The target is an HTH marR-type domain-containing protein from Bacillales.

Target sequence: MAISKDRSIGFASVRTSKKMSRTINFYLKSYNITSEQWSVLRTLSEHDHISQKELSIRADKDQATLTKILDLLEKSEVIKRKVNPSDRRSFLIMITEKGKKLVEEVAPYLEEIFSKIINGIDEESLHIYLKVLQQIEDNADSLLEDVNN

Starting binder sequence: SELTPKQRRRIRYLAYEAFYGFRQDRLAVLRRKRRRGERVSAEERREFRRKARALAREVFADARRRGASREEARRIAGGHLRPLLRAVRKLQ

In silico complex, binder last:
């Protein structure tokens, strides 16, 4: 191989992910949310009435980061937090009707944007792409398991 | 058997895409829970299996609607389901 895998595969993957995030954030401006806020809100729309701890695991965000996002989403009235009746030191996170309506508007809009992002790529290539992503993720997880053991 | 190669590839792609989402939404979550030092309960494993089987039935039905034989639809859905069932068995 004449080209470094770090420069070709590693750097390109990170750069592409950043470009997709910037594009998504640009189109989300009209909805007054960021892609990180969208990620949390969509997760909650699929898993309503869950603890902040469970949401942290599902959204793969630390508690401090998640708290900041939830504060912004609550200010926008798209979520609410209630003290968990089974554990008064934790909160149950709930999506509001306003939040559900926002998800209903944004989800198909983002599908349209992603359709444009993948324009010109056939389904066979997308299928291979998903397989490669899964394999890379599995390899990375295995390496992290080896380090922790 | 009477499907064009393009039709067969679309069925396989849609099946893979659905299970890729399932892995991201459910398997990865349980693995993160384990990695953070939390146990994966029997109830959580049972719910995972129930949801995985439900998705397999949906994928089977979609493949059938698109013209796949019963045998091919079962092979496609089962090929994605069995690895998930094995993976969750290792999470305790």
């Amino acid at each position: 191989m004449a080209i470094s895998k770090d420069r070709s595969i590693g750097f390109a993957s990170v750069r592409t992910s950043k470009k997709m995030s910037r594009t998504i954030n640009f189109y989300l401006k009209s909805y007054n949310i960021t892609s990180e806020q969208w990620s949390v809100l969509r997760t909650l729309s699929e898993h309503d009435h869950i603890s902040q701890k469970e949401l942290s695991i599902r959204a793969d965000k630390d508690q401090a980061t998640l708290t900041k996002i939830l504060d912004l989403l609550e200010k926008s009235e798209v979520i609410k937090r209630k003290v968990n009746p089974s554990d008064r030191r934790s909160f149950l996170i709930m999506i509001t009707e306003k939040g559900k309506k926002l998800v209903e508007e944004v989800a198909p809009y983002l599908e349209e944007i992603f359709s444009k992002i993948i324009n010109g790529i056939d389904e066979e290539s997308l299928h291979i792409y998903l397989k490669v992503l899964q394999q890379i993720e599995d390899n990375a997880d295995s390496l992290l398991e080896d380090v922790n053991n | 058997s009477e499907l064009t190669p393009k039709q067969r590839r679309r069925i396989r792609y849609l099946a893979y895409e659905a299970f890729y989402g399932f892995r991201q939404d459910r398997l990865a979550v349980l693995r993160r829970k384990r990695r953070r030092g939390e146990r994966v309960s029997a109830e959580e494993r049972r719910e995972f299996r129930r949801k995985a089987r439900a998705l397999a039935r949906e994928v089977f039905a979609d493949a059938r609607r698109r013209g796949a034989s019963r045998e091919e639809a079962r092979r496609i859905a089962g090929g994605h389901l069995r690895p998930l069932l094995r993976a969750v068995r290792k999470l305790q």

All structures and outcomes here are computed, so each verdict on binding describes a predicted interface that no experiment has tested.

## Step 1: position 38

Isoleucine in place of Glu38, in a binder loop, leaves predicted binding about the same. The glutamate's salt bridge to target Lys53 gives way to a glancing contact with Ile57, and binder Arg9 loses its bridge to target Glu124. The starting design remains the baseline.

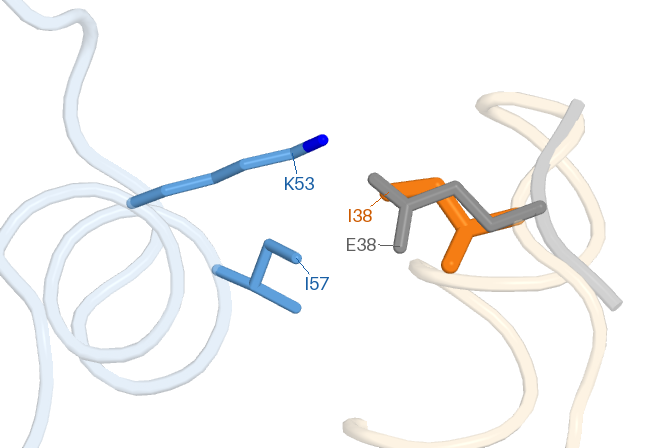
Isoleucine (orange) in place of Glu38 (gray), with target Lys53 and Ile57 in blue. Throughout, dashed lines are the polar contacts of just the one model drawn; a bond that most other predictions lack is treated as absent in the text.

## Step 2: position 16

Serine in place of Tyr16, in the binder's first helix, gives a better predicted binder and becomes the baseline. The tyrosine lies against target His127, Leu130 and Lys131, whereas serine keeps the Leu130 contact and hydrogen-bonds to His127. Binder Arg12 gains contacts with target Glu124 and His127, and binder Tyr20 with Leu133, although binder Arg9 and Gln24 lose polar interactions. The smaller side chain may let its neighbours settle against the target helix.

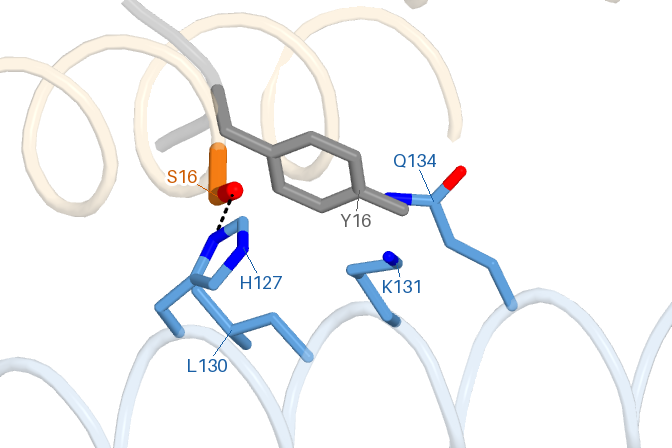
Serine in place of Tyr16, with target His127, Leu130, Lys131 and Gln134.

## Step 3: position 25

With threonine in place of Asp25 in the first helix, the design is a poorer predicted binder and is set aside. The aspartate sits near the similarly charged target Glu46, while threonine makes no lasting contact. Removing a repulsion would be expected to help, so the contacts do not explain this result.

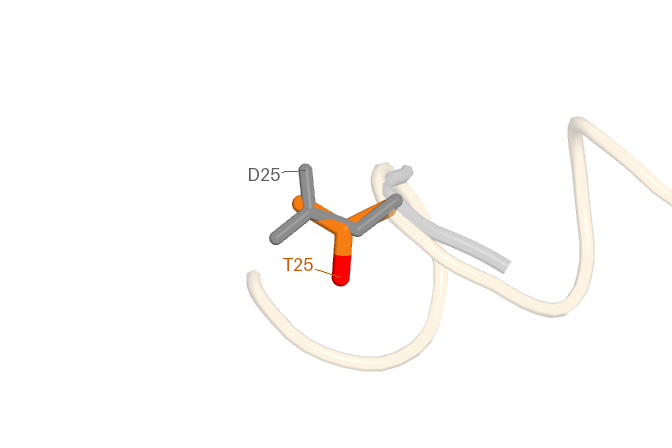
Threonine in place of Asp25, with no target residue near enough to show.

## Step 4: positions 20 and 23

Asparagine in place of Tyr20 and histidine in place of Arg23, both in the first helix, make a poorer predicted binder, and the baseline stands. Tyrosine covers target Leu130, Leu133, Gln134 and Glu137; asparagine reaches only Leu130. Histidine still touches this patch and hydrogen-bonds to target Asp138, but arginine's salt bridges to Glu137 and Asp138 disappear. Either loss could be responsible.

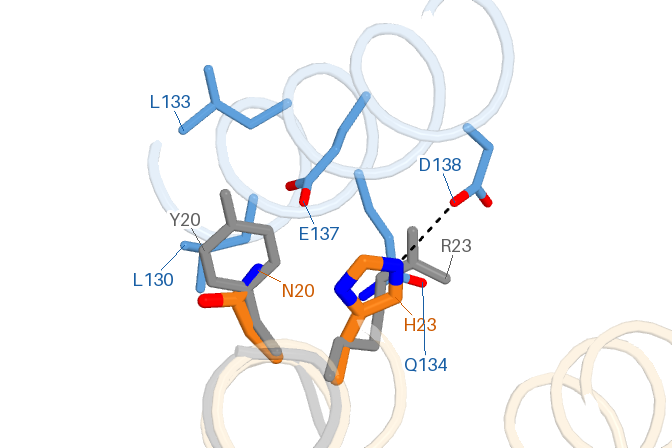
Asparagine and histidine in place of Tyr20 and Arg23, with target Leu130, Leu133, Gln134, Glu137 and Asp138.

## Step 5: positions 1 and 25

Glycine in place of Ser1, together with glutamate in place of Asp25, makes little difference to predicted binding, and neither is kept. The binder's terminal residue has no stable partner in either form. The longer glutamate hydrogen-bonds to target His47, but its negative charge remains close to Glu46.

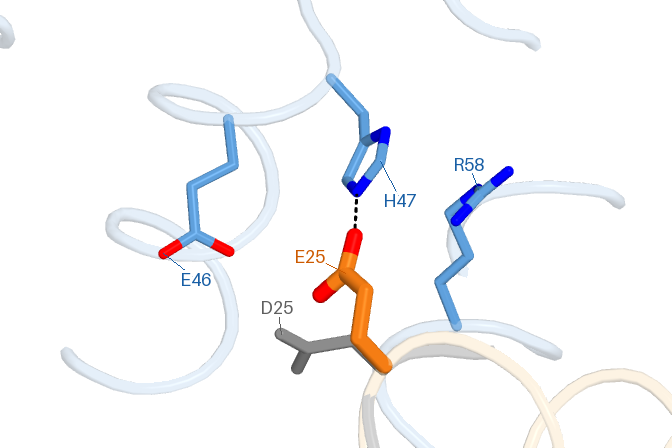
Glutamate in place of Asp25, with target Glu46, His47 and Arg58.

## Step 6: position 38

Tryptophan in place of Glu38 yields a comparable predicted binder, leaving the baseline unchanged. Its ring rests on target Lys53 and Ile57, replacing the salt bridge to Lys53. This loop position appears to tolerate charged, aliphatic and aromatic side chains alike.

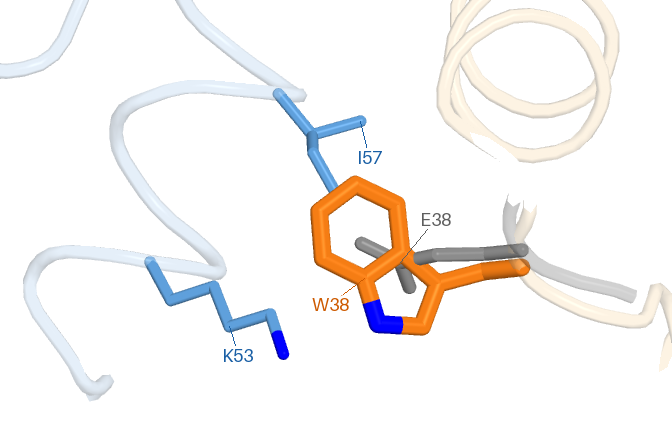
Tryptophan in place of Glu38, with target Lys53 and Ile57.

## Step 7: position 17

Tyrosine in place of Glu17, in the first helix, produces a poorer predicted binder and is dropped. Both side chains only graze target Leu130, so the contacts offer no explanation.

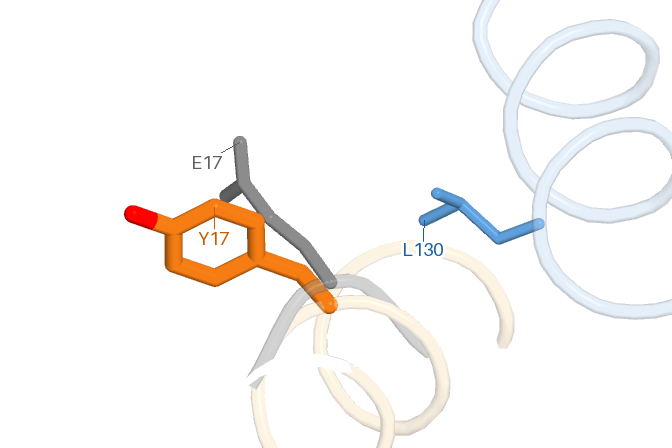
Tyrosine in place of Glu17, beside target Leu130.

## Step 8: positions 12 and 16

Combining asparagine in place of Arg12 with tryptophan in place of Ser16 gives a far poorer predicted binder, which is discarded. Asparagine gives up arginine's salt bridge to target Glu124 and its contact with His127. One helical turn along, tryptophan meets target His127, Leu130 and Lys131, as the original tyrosine does, but lacks serine's hydrogen bond. Binder Arg9, Tyr13 and Tyr20 also lose packing, despite gains farther along the chain. Bulk at position 16 may hold the helices apart, though its effect cannot be separated from the loss of Arg12.

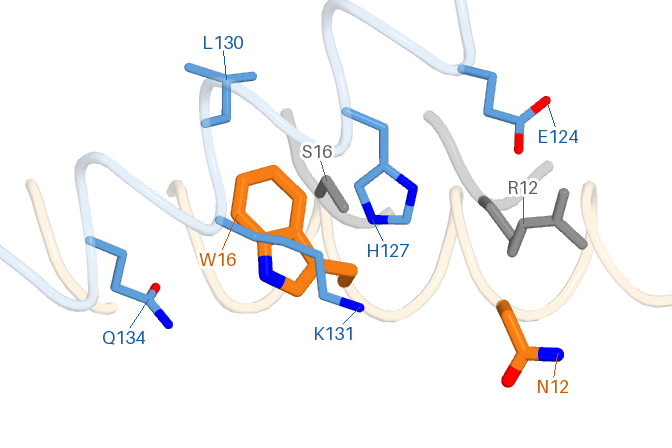
Asparagine and tryptophan in place of Arg12 and Ser16, with target Glu124, His127, Leu130, Lys131 and Gln134.

## Step 9: positions 25 and 83

Serine in place of Asp25 and glutamate in place of Pro83 leave predicted binding level with the baseline, which stays. Serine removes the like charge near target Glu46 and brushes Arg58. In the third helix, where proline has no regular partner, glutamate forms a salt bridge to target Lys131 and a hydrogen bond to Gln134. Binder Arg12 meanwhile loses its packing against target His127, perhaps offsetting these gains.

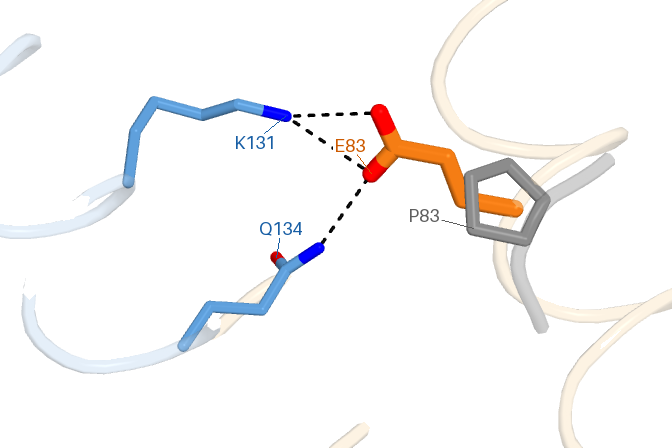
Glutamate in place of Pro83, with target Lys131 and Gln134.

## Step 10: positions 10 and 23

With lysine in place of Arg10 and threonine in place of Arg23, both in the first helix, the design is a much poorer predicted binder and is not retained. Lysine preserves the packing and salt bridge with target Glu123. Threonine, short and uncharged, scarcely reaches target Gln134 and loses the bridges to Glu137 and Asp138, although binder Gln24 regains a hydrogen bond to Glu137. The contacts point to position 23 as the likelier cause, but neither substitution is tested alone.

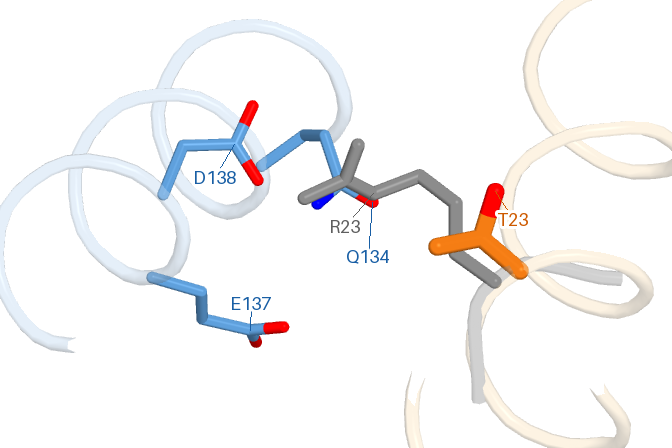
Threonine in place of Arg23, with target Gln134, Glu137 and Asp138.

## Step 11: positions 26 and 38

Asparagine in place of Arg26, paired with isoleucine in place of Glu38, makes a better predicted binder, and both enter the baseline. Isoleucine rests against target Lys53 instead of pairing with its charge. Neither residue at position 26, in the first helix, holds a persistent contact. Because the isoleucine alone is neutral on an earlier baseline, the asparagine may contribute, perhaps by removing a positive charge that lies near target Arg58 in the starting model.

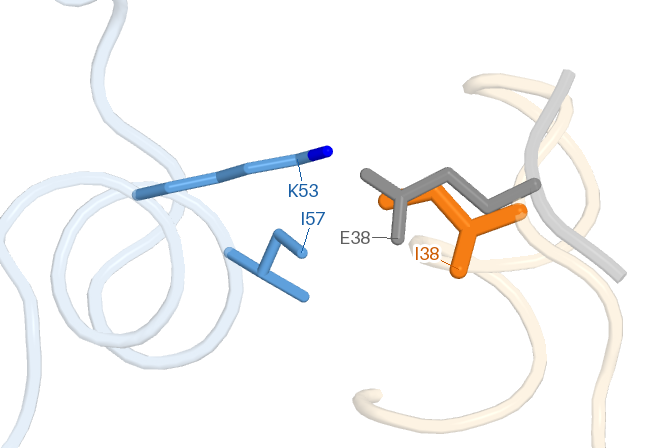
Isoleucine in place of Glu38, with target Lys53 and Ile57.

## Step 12: position 38

Methionine in place of Ile38 is neither a better nor a poorer predicted binder, so isoleucine stays. The flexible chain keeps the contact with target Lys53 and adds Ile57, again suggesting that extra packing from this loop matters little.

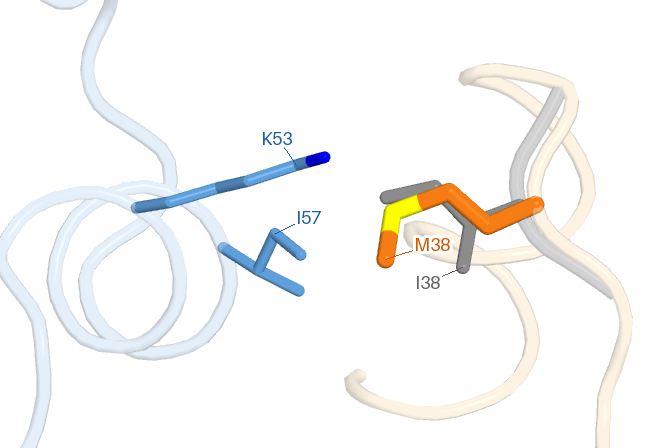
Methionine in place of Ile38, with target Lys53 and Ile57.

## Step 13: positions 9 and 20

Alanine in place of Arg9 and glutamine in place of Tyr20 together give a better predicted binder, which becomes the baseline. Early in the first helix, alanine fits against target Glu123 as well as Glu124, which arginine already touches. Glutamine covers less surface than tyrosine, but keeps target Leu130 and hydrogen-bonds to Gln134 instead of Glu137. Binder Tyr13 and Arg32 gain packing against target Leu130 and Ile57 respectively, while binder Val29 leaves Arg58. The smaller side chains may seat the helix better, though their separate contributions are unknown.

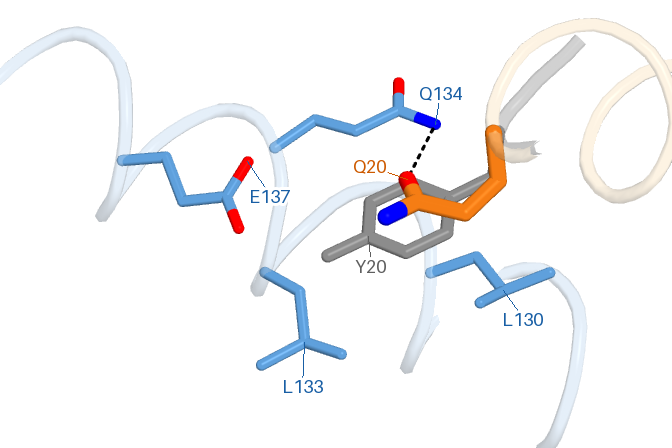
Glutamine in place of Tyr20, with target Leu130, Leu133, Gln134 and Glu137.

## Step 14: positions 9 and 10

Tyrosine in place of Ala9, with lysine in place of Arg10, results in a poorer predicted binder, and neither is carried forward. Tyrosine touches and hydrogen-bonds to target Glu124 but loses alanine's contact with Glu123. Lysine keeps the Glu123 salt bridge and adds packing. The ring may be too bulky here, although a cost from lysine cannot be excluded.

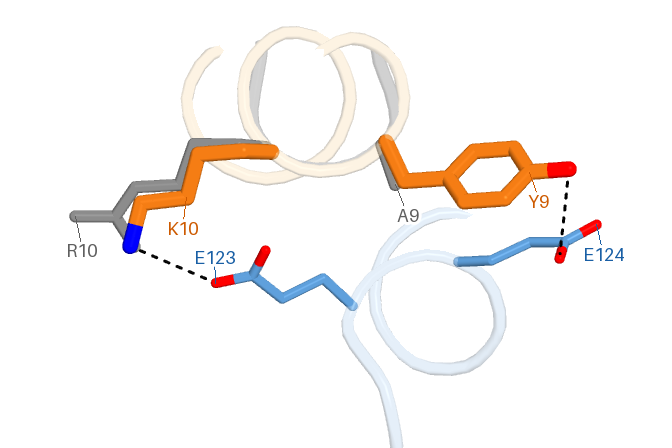
Tyrosine and lysine in place of Ala9 and Arg10, with target Glu123 and Glu124.

## Step 15: positions 9 and 34

Serine in place of Ala9 and methionine in place of Arg34 leave predicted binding essentially unchanged, and the baseline holds. Serine trades contact with target Glu123 for a hydrogen bond to Glu124. Late in the first helix, methionine forfeits arginine's salt bridge to target Glu145, and binder Arg36 loses its bridge to Asp60. These bridges may be dispensable, or the serine may compensate for them.

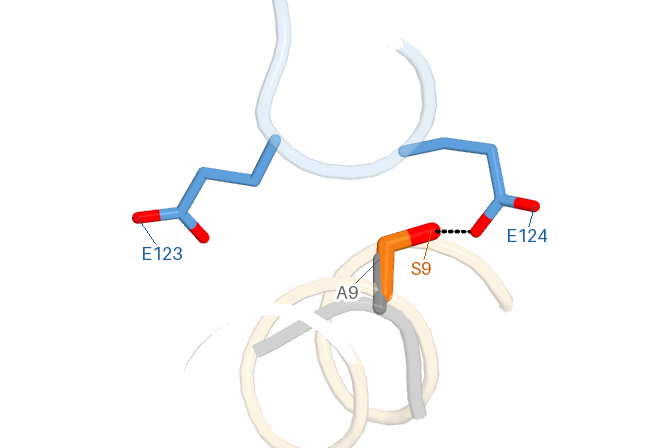
Serine in place of Ala9, with target Glu123 and Glu124.

## What the predictions favor

The best design comes from step 13 and is a far better predicted binder than the start, with a confidently modelled interface. It carries Ala9, Ser16, Gln20, Asn26 and Ile38.

Final binder sequence: SELTPKQRARIRYLASEAFQGFRQDNLAVLRRKRRRGIRVSAEERREFRRKARALAREVFADARRRGASREEARRIAGGHLRPLLRAVRKLQ

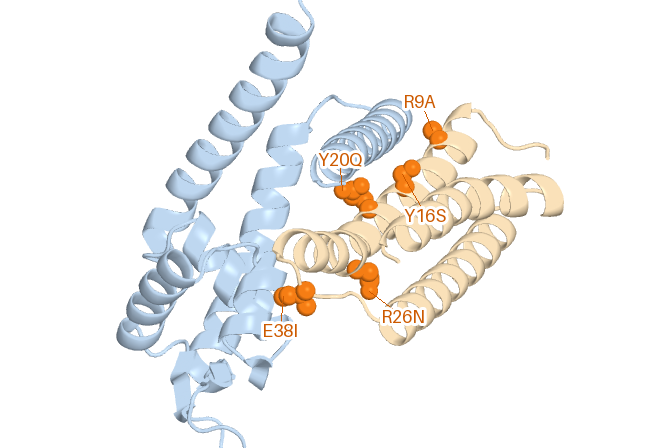
The final complex, with the target pale blue, the binder pale orange and the side chains that differ from the start as orange spheres.

The binder's first helix carries the modelled interface. Along the target helix bearing His127, Leu130 and Gln134, the predictions favor a small hydrogen-bonding residue at binder position 16 and the combination of a small residue at 9 with glutamine at 20, while binder Tyr13 supplies aromatic packing. They also favor arginines facing the target's acidic residues: binder Arg10 with Glu123, Arg12 with Glu124, and Arg23 with Glu137 and Asp138, although each is replaced only alongside another substitution. Binder Arg31 adds bridges to target Asp138 and Asp141, and binder Arg32, Arg35 and Arg36 surround target Asp60.

The predictions disfavor aromatic residues at binder positions 16 and 17, threonine at 25, and probably a bulky ring at 9 or shorter replacements for Arg12 and Arg23. Position 38 accepts varied chemistry, and added packing there brings no predicted gain by itself.